# Editing a minibinder against a DUF2283 domain-containing protein

The target is a bacterial DUF2283 domain-containing protein.

Target sequence: MKLEYDAEADAAYIRLSDKLSHQTEEESDVCIVDYDEKGHVVAIELLSVFGFAGTSLYALVQKGLLSSENAESLLRELRNALVTA

Starting binder: MSEEEFYRILFRVLFRILRRLYGKRASSESYFEAFRRFVRYFKKNRITNPEEMIEALYRNFPNFSKEELREMYEEAR

A model of the two together, with the target as the first chain:
């Protein structure tokens, strides 16, 4: 897993898998998701991370696209990136 | 318009542009890199108005006319 946060843009890129993106979808006005050919999430781009990262990640959990454990881990990493940015 | 609204619109317009140019295979990494470069430009130059957004998009995506970019902007608003 790789996470990059850009404080100037308040945007994050998260790579969950080395698999190639097969399809990219705008899941909300603050969330773009890459899927592999089987429909599994391989990467996520988030906007407005400070205000909406939890909302965006837990929406993916509610859709069954991300586990709650992974969402919590990603939120911890994003909070650490916000502190160090 | 608010700075937050401006950047949410930018995010949506960039998605539409890159989708039309590269289809469903344009990765979220490409969107991330394009978005953050435009944000850097707009913040450095203190730009928050739609016409300047459209000019910057046209300069970077000249395959689209300004009218097409304005339509994408209005659809994204």
């Amino acid at each position: 897993m790789k996470l990059e946060y850009d404080a100037e843009a308040d945007a994050a890129y998260i790579r969950l898998s080395d698999k190639l993106s097969h399809q990219t979808e705008e899941e909300s006005d603050v969330c773009i998701v890459d899927y592999d050919e089987k429909g599994h999430v391989v990467a996520i781009e988030l906007l407005s991370v400070f205000g909406f990262a939890g909302t965006s990640l837990y929406a993916l959990v509610q859709k069954g696209l991300l586990s709650s454990e992974n969402a919590e881990s990603l939120l911890r990493e994003l909070r650490n990136a916000l502190v160090t940015a | 318009m608010s700075e937050e609204e401006f950047y949410r619109i930018l995010f949506r317009v960039l998605f539409r542009i890159l989708r039309r140019l590269y289809g469903k295979r344009a990765s979220s990494e490409s969107y991330f890199e394009a978005f953050r470069r435009f944000v850097r430009y707009f913040k450095k130059n203190r730009i928050t108005n739609p016409e300047e957004m459209i000019e910057a998009l046209y300069r970077n995506f000249p395959n689209f006319s300004k009218e097409e970019l304005r339509e994408m902007y209005e659809e994204a608003r």

All structures and binding effects described here are computed, and none has been measured.

## Helix 1 and the turn into helix 2

Step 1. Binder Ser27, in a loop, grazes target Thr24 and Asp34, while binder Ala76, in helix 4, makes no lasting contact. Do Ser27→Thr and Ala76→Val leave predicted affinity intact?

Result: No, predicted affinity actually increases, and both edits enter the working design. Thr27 also brushes target Ser21. Binder Arg16 gains a salt bridge with target Glu26, while binder Lys24 lets go of target Gln23 and Thr24. The loop may settle differently, but neither edit can be credited alone.

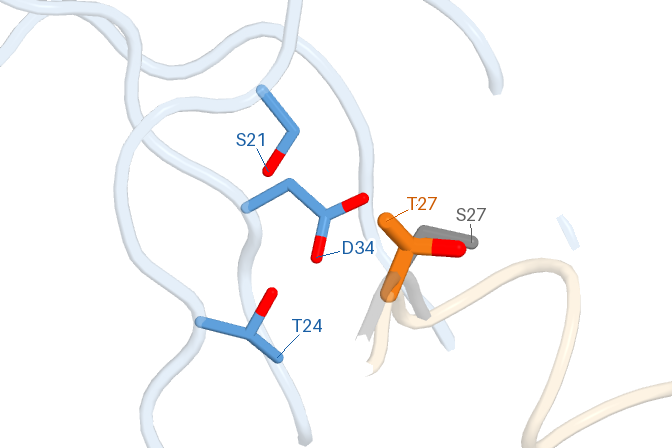
Ser27→Thr near target Ser21, Thr24 and Asp34, with the old side chain gray, the new one orange and target residues blue. These views use one predicted model apiece and draw its polar contacts as dashes; only those that persist from model to model count as bonds in the text.

Step 2. Suppose Arg16→Ala replaced the helix 1 arginine that now pairs with target Glu26. Would the model show a poorer binder?

Result: Yes, a poorer one is predicted, so Arg16 stays. Alanine has no stable contact, and binder Arg8 and Phe11 lose their packing on target Phe52 and Val30, respectively. A long, positive side chain probably helps beside this acidic stretch.

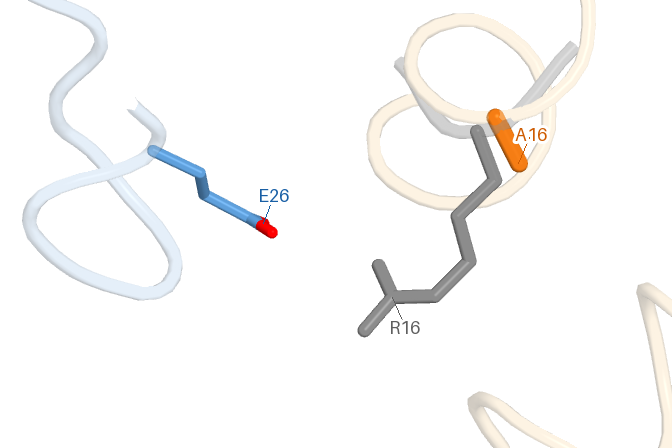
Arg16→Ala beside target Glu26.

Step 3. In helix 1, binder Arg8 forms a salt bridge with target Asp29 and rests on Val30 and Phe52. Binder Phe15 lies against target Glu25, Glu26 and Ile32. What are Arg8→Trp and Phe15→Asn likely to do to binding?

Result: Likely diminish it greatly, by prediction, and both are discarded. No reliable bound arrangement emerges. The pair removes a charge partner and a nonpolar cover for target Ile32, and either loss could be responsible.

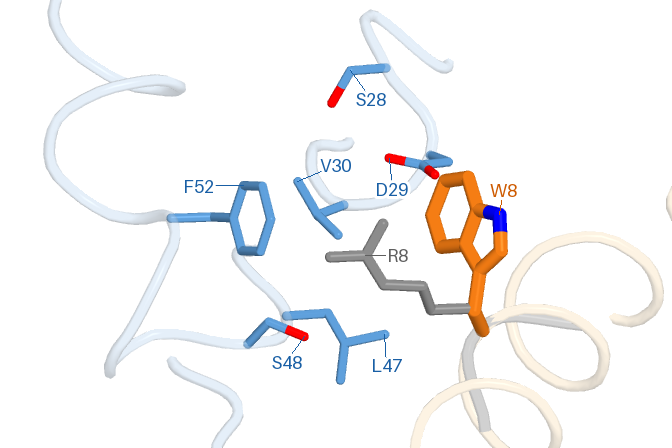
Arg8→Trp laid onto the earlier pose, near target Asp29, Val30 and Phe52.

Step 4. Binder Ser28, early in helix 2, hydrogen-bonds to target Asp34 through both backbone and side chain. Does Ser28→Phe preserve the computed affinity?

Result: No, computed affinity drops sharply, and serine stays. The binder can no longer be placed with confidence. A bulky, wholly nonpolar ring may fit poorly between the neighboring side chains and the target's charged Asp34.

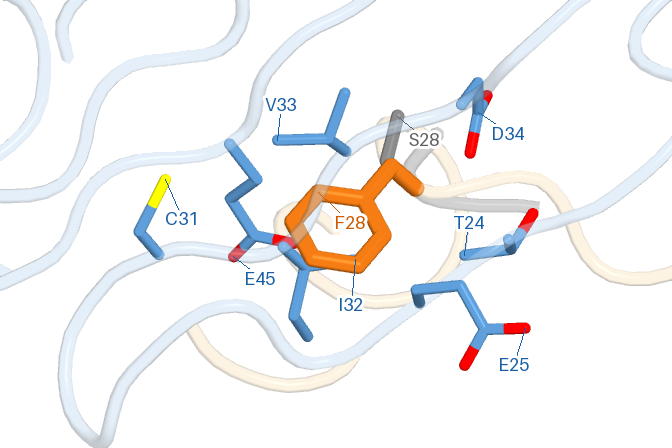
Ser28→Phe overlaid on the earlier pose, near target Thr24, Ile32, Asp34 and Glu45.

Step 5. Binder Arg12, in helix 1, leans on target Asp29. Suppose Arg12→Tyr were present. Would a poorer binder be expected?

Result: Yes, a far poorer one is expected, and the edit is dropped. The modelled complex is too uncertain to show new contacts. Even without a salt bridge, arginine's charge plausibly suits the acidic surroundings better than a neutral ring does.

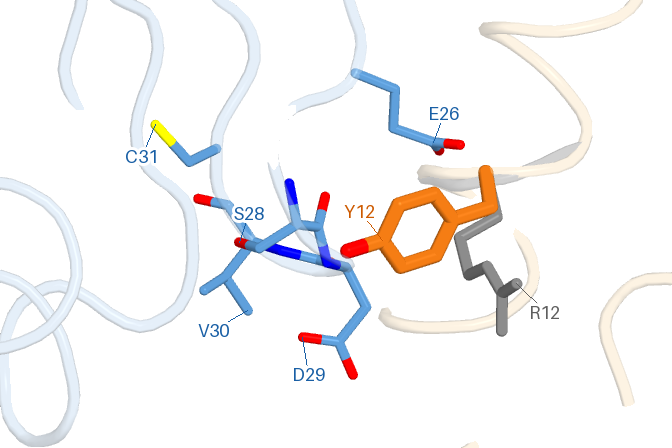
Arg12→Tyr on the earlier pose, near target Glu26, Asp29 and Val30.

## Helix 2 and its neighbors along the target's strands

Step 6. Binder Arg16 pairs with target Glu26, and binder Phe35, in helix 2, covers target Ala9, Ala11 and Leu47. What are Arg16→Lys and Phe35→Tyr likely to do to binding?

Result: Likely diminish it, according to the model, so neither is kept. Lys16 fails to hold the salt bridge, Tyr35 loses target Ala9, and binder Phe11 slips off target Val30. Lysine's shorter reach and tyrosine's added polarity are both possible causes.

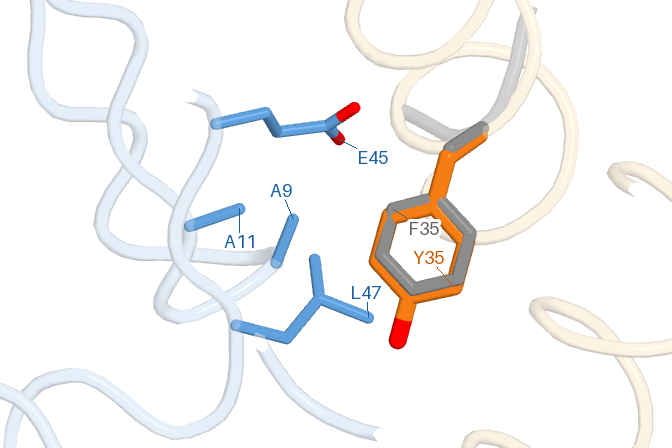
Phe35→Tyr among target Ala9, Ala11, Glu45 and Leu47.

Step 7. Binder Lys43, far along helix 2, rests against target Glu8. Does Lys43→Glu leave modelled affinity intact?

Result: No, modelled affinity falls steeply, and Lys43 remains. The variant finds no convincing position on the target. The edit would put a negative charge beside target Glu8, so repulsion is a reasonable inference.

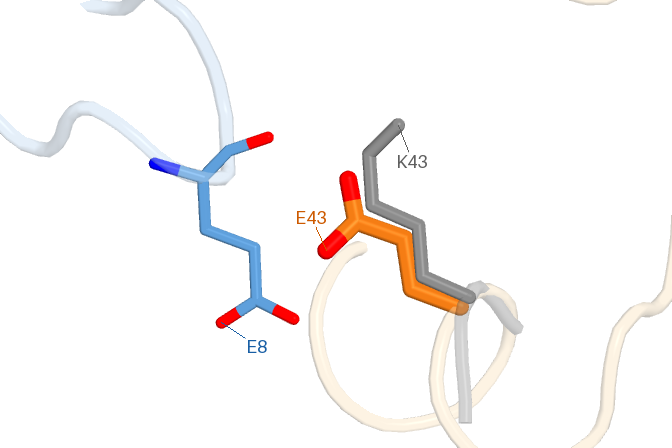
Lys43→Glu superimposed on the earlier pose, beside target Glu8.

Step 8. Binder Ser28 hydrogen-bonds to target Asp34, and binder Arg36, in mid-helix 2, forms salt bridges with target Glu4 and Asp6. Suppose Ser28→Tyr and Arg36→Pro were present. Would predicted binding be poorer?

Result: Yes, far poorer in the prediction, and both are set aside. There is no dependable complex to inspect. Proline removes the charge and tends to break helices, while tyrosine may fit as badly as phenylalanine seems to. The step cannot separate these effects.

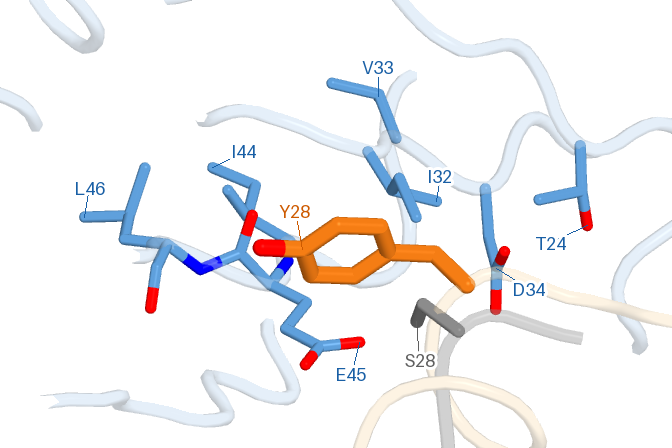
Ser28→Tyr laid onto the earlier pose, near target Ile32, Asp34 and Glu45.

Step 9. Ser28→Ala removes the binder hydroxyl that hydrogen-bonds to target Asp34. What is it likely to do to binding?

Result: Likely enhance it, the computation says, and Ala28 joins the working design. The backbone hydrogen bond to target Asp34 survives, so the side-chain bond appears dispensable. The contacts do not explain the gain, though alanine's preference for helices may contribute.

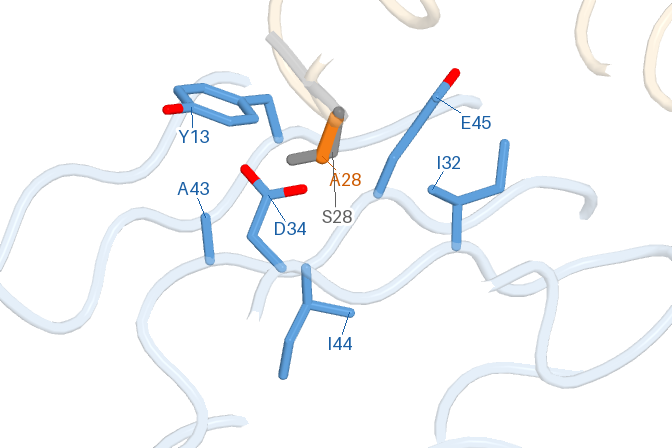
Ser28→Ala near target Tyr13, Ile32, Asp34 and Glu45.

Step 10. Binder Phe35 sits on target Ala9, Ala11 and Leu47. Does Phe35→Tyr, on its own, leave predicted affinity intact?

Result: No, predicted affinity drops, and Phe35 is retained. Tyrosine touches the same residues, but binder Arg8 and Phe11 lose target Val30, and Phe11 also loses target Glu45. Accommodating a hydroxyl on this nonpolar patch may shift the binder enough to loosen helix 1.

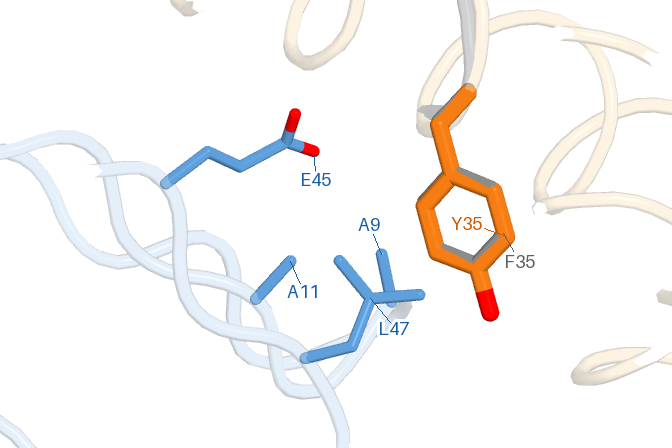
Phe35→Tyr with target Ala9, Ala11, Glu45 and Leu47.

Step 11. Binder Ala28 holds target Asp34 through its backbone. Suppose Ala28→Trp were present. Would the model give a poorer binder?

Result: Yes, a much poorer one is predicted, so alanine stays. How the variant would sit is unresolved. Tryptophan, the largest side chain, probably keeps this end of helix 2 from approaching the target's strand.

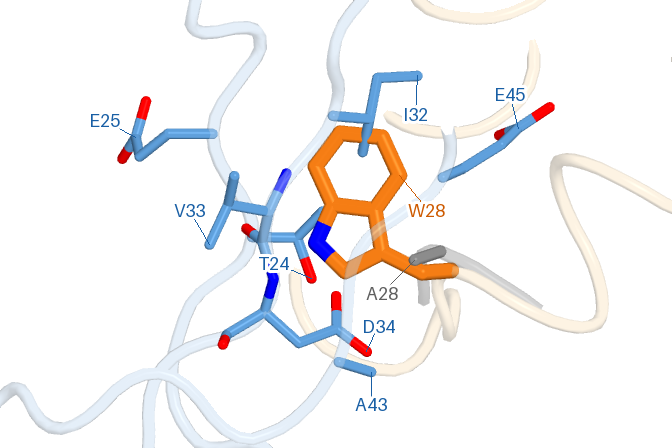
Ala28→Trp overlaid on the earlier pose, near target Thr24, Ile32, Asp34 and Glu45.

Step 12. In the working design, Arg40 of helix 2 forms salt bridges with target Asp6 and Glu8. What is Arg40→Glu likely to do to binding?

Result: Likely diminish it severely, by computation, and the edit is rejected. No trustworthy placement is found. As at binder position 43, reversing the charge presumably turns attraction to this acidic patch into repulsion.

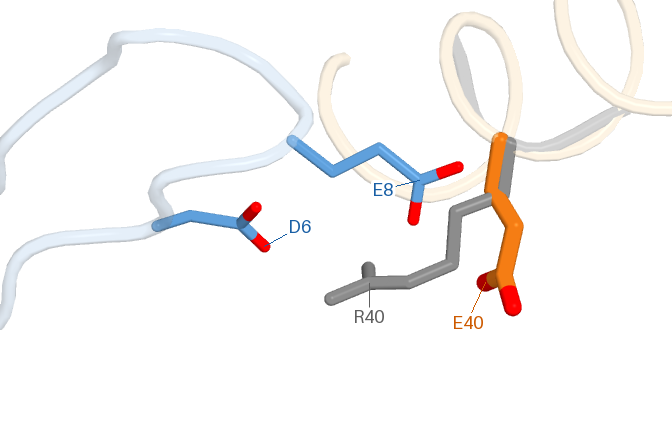
Arg40→Glu on the earlier pose, beside target Asp6 and Glu8.

Step 13. Binder Tyr31, in helix 2, lies against target Thr24 and Ile32. Does Tyr31→His leave computed affinity unchanged?

Result: No, computed affinity rises, and His31 is carried forward. It stays on target Ile32, leaves Thr24, and both touches and hydrogen-bonds to Glu45. A smaller ring that donates a hydrogen bond to this carboxylate may explain the gain.

The neighbors adjust too. Binder Phe15 trades target Glu25 for Thr24, and binder Ala28 meets target Ile32. Binder Arg19 loses its salt bridge with target Glu25, and binder Ala26 its backbone bond to target Thr24.

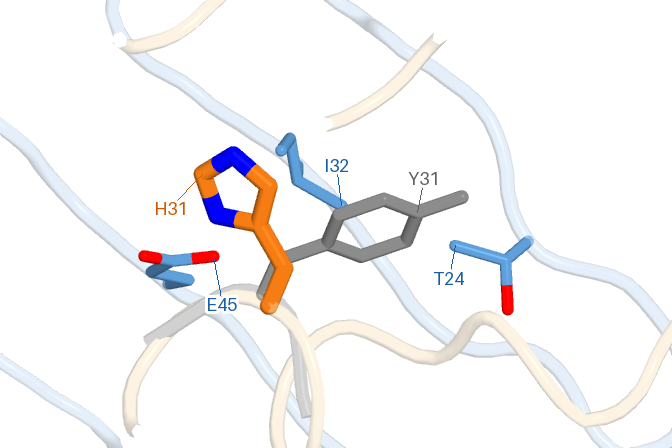
Tyr31→His among target Thr24, Ile32 and Glu45.

## Charged and aromatic side chains across both helices

Step 14. Binder Arg16 pairs with target Glu26, and binder Arg40 now pairs with target Glu8. Suppose Arg16→Thr and Arg40→Asn were present. Would a poorer binder be expected?

Result: Yes, a far poorer one is expected, and both arginines stay. The model cannot settle on a bound position. Losing positive charge against so acidic a surface is the likely cause, though each edit's share is unknown.

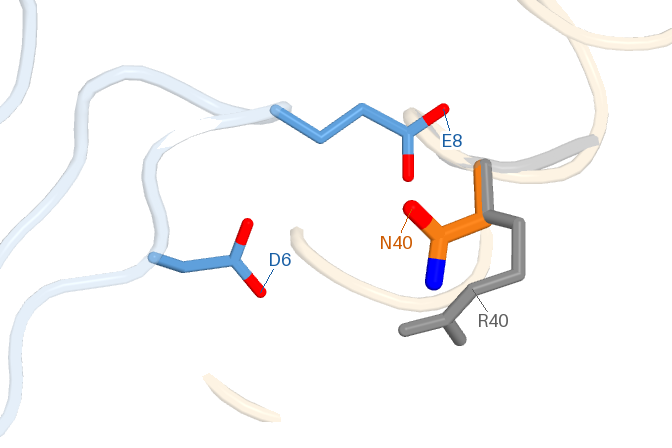
Arg40→Asn laid onto the earlier pose, beside target Asp6 and Glu8.

Step 15. Binder Arg19, in helix 1, hydrogen-bonds to the backbone of target Thr24, while binder Arg36 bridges target Glu4 and Asp6. What are Arg19→Gln and Arg36→Lys likely to do to binding?

Result: Likely diminish it greatly, the model suggests, so neither is adopted. The new contacts cannot be read reliably. Glutamine gives up a charge, and lysine may not span neighboring carboxylates as arginine's broad guanidinium group does. Either edit could matter.

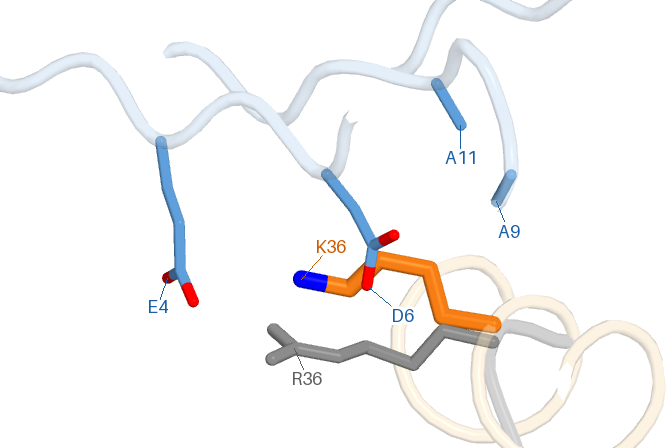
Arg36→Lys superimposed on the earlier pose, near target Glu4, Asp6, Ala9 and Ala11.

Step 16. Binder Phe32, in helix 2, spreads across target Glu4, Asp6, Ala11, Ala12, Tyr13 and Glu45, and its backbone hydrogen-bonds to that last residue. Does Phe32→Lys leave predicted affinity intact?

Result: No, predicted affinity plunges, and Phe32 is kept. The complex loses any well-defined arrangement. Despite the acids nearby, a flexible, charged chain apparently cannot replace a flat ring over the target's alanines and tyrosine.

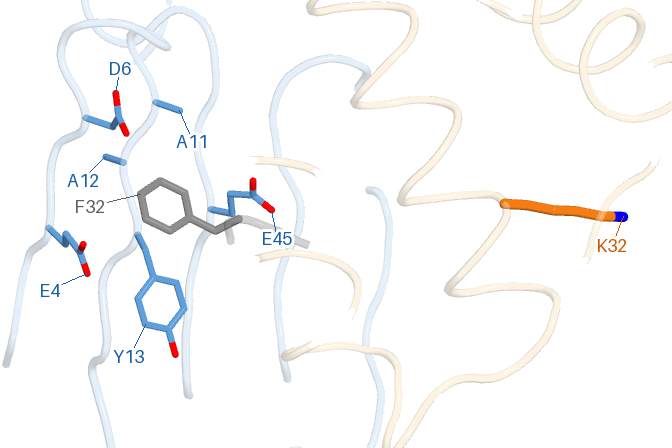
Phe32→Lys on the earlier pose, among target Glu4, Asp6, Ala11, Ala12, Tyr13 and Glu45.

Step 17. Binder Phe11, in helix 1, nestles among target Asp29, Val30, Ile32, Glu45 and Leu47. Binder Ala28 touches target Ile32 and makes its backbone bond to Asp34. Suppose Phe11→Trp and Ala28→His were present. Would modelled binding be poorer?

Result: No, it is modelled as about as good as before, and the working design is unchanged. Trp11 keeps the old partners and adds target Cys31 and a hydrogen bond to Glu45. His28 loses the bond to target Asp34, but lies against Tyr13, Ile32, Val33, Asp34, Ile44 and Glu45 and hydrogen-bonds to the backbones of Ile32 and Glu45. Binder Phe15 and Arg19 regain target Glu25, and binder Lys24 regains target Thr24.

Extra contacts therefore need not raise predicted affinity. Position 28 can also take a ring in this setting, perhaps because histidine is compact and polar, or because binder His31 leaves more room than tyrosine. One edit may be offsetting the other.

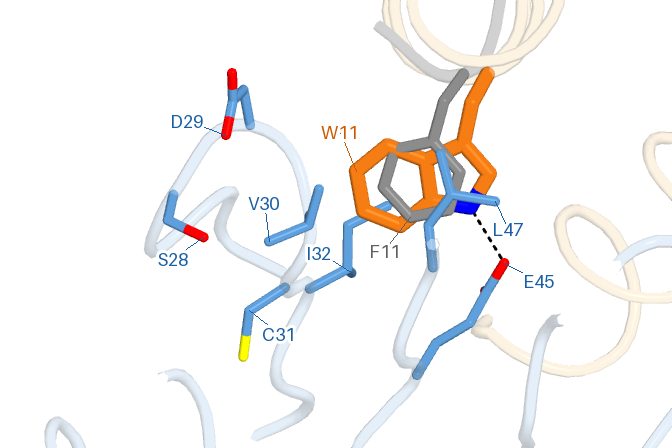
Phe11→Trp among target Asp29, Val30, Cys31, Ile32, Glu45 and Leu47.

Step 18. Binder Phe11 covers the patch around target Val30, Ile32 and Leu47, and binder Lys43 meets target Glu8. What are Phe11→Ile and Lys43→Phe likely to do to binding?

Result: Likely diminish it drastically, by prediction, and both are left out. No credible binding position appears. Isoleucine may cover the patch less fully than a ring, and phenylalanine offers target Glu8 no opposite charge, but the two are not tested apart.

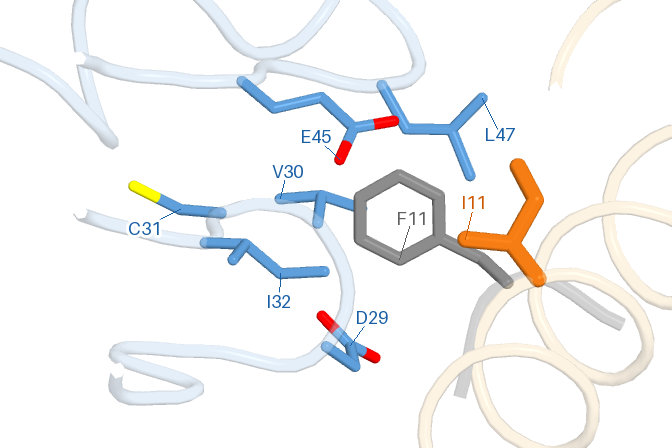
Phe11→Ile overlaid on the earlier pose, near target Val30, Ile32, Glu45 and Leu47.

Step 19. Binder Arg19 donates a hydrogen bond to the backbone of target Thr24. Does Arg19→Lys leave computed affinity where it is?

Result: No, computed affinity increases, and Lys19 enters the working design. It keeps the hydrogen bond and also packs against target Thr24, to which binder Ala26 restores its backbone bond. The shorter side chain may let the loop seat more snugly. Meanwhile binder Ala28 leaves target Ile32, and binder Arg16 loses its salt bridge with target Glu26, so that bridge does not appear essential in this setting.

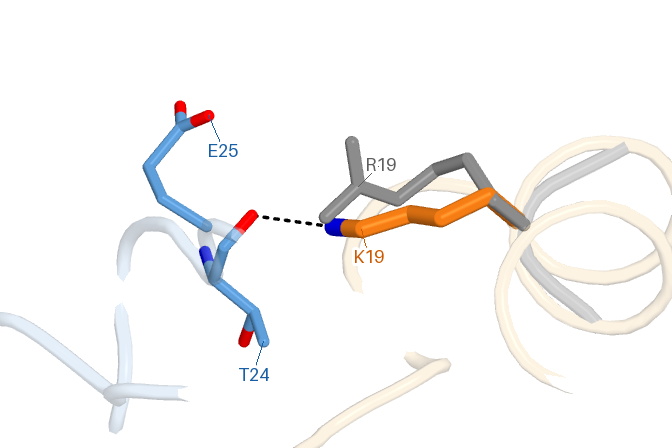
Arg19→Lys beside target Thr24 and Glu25.

## The whole interface

The best design carries Arg19→Lys, Ser27→Thr, Ser28→Ala, Tyr31→His and Ala76→Val. It is predicted to bind far better than the starting binder, and its interface is modelled with confidence.

Final binder: MSEEEFYRILFRVLFRILKRLYGKRATAESHFEAFRRFVRYFKKNRITNPEEMIEALYRNFPNFSKEELREMYEEVR

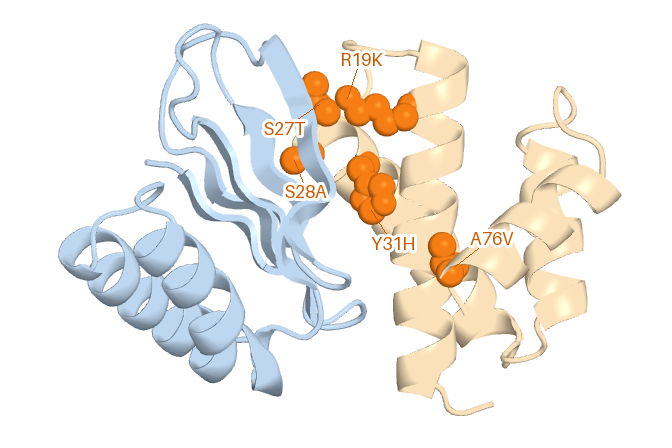
The final complex, with the target pale blue, the binder pale orange and side chains that differ from the start as orange spheres.

The predictions favor an aromatic center. Binder Phe32 covers the strand bearing target Ala11 and Tyr13, and binder Phe35 covers target Ala9, Ala11 and Leu47. Lysine is disfavored at the former position and even tyrosine at the latter. Binder Phe11 and Phe15 gather around target Ile32, although the case for rings there rests on paired edits.

Around this center, the predictions favor positive charge: binder Arg8 and Arg12 by target Asp29, and binder Arg36, Arg40 and Lys43 toward target Glu4, Asp6 and Glu8. Single edits support keeping binder Arg12, Arg16, Arg40 and Lys43, even though Arg16 and Arg40 hold no steady contact in the final model.

Where the binder hydrogen-bonds to the target's strands, somewhat smaller side chains are preferred: alanine at binder position 28 by target Asp34, histidine at 31 for target Glu45, and lysine at 19 for target Thr24. The predictions argue against large hydrophobic rings at binder position 28, acids at 40 or 43, and giving up the ring at 32 for a positive charge.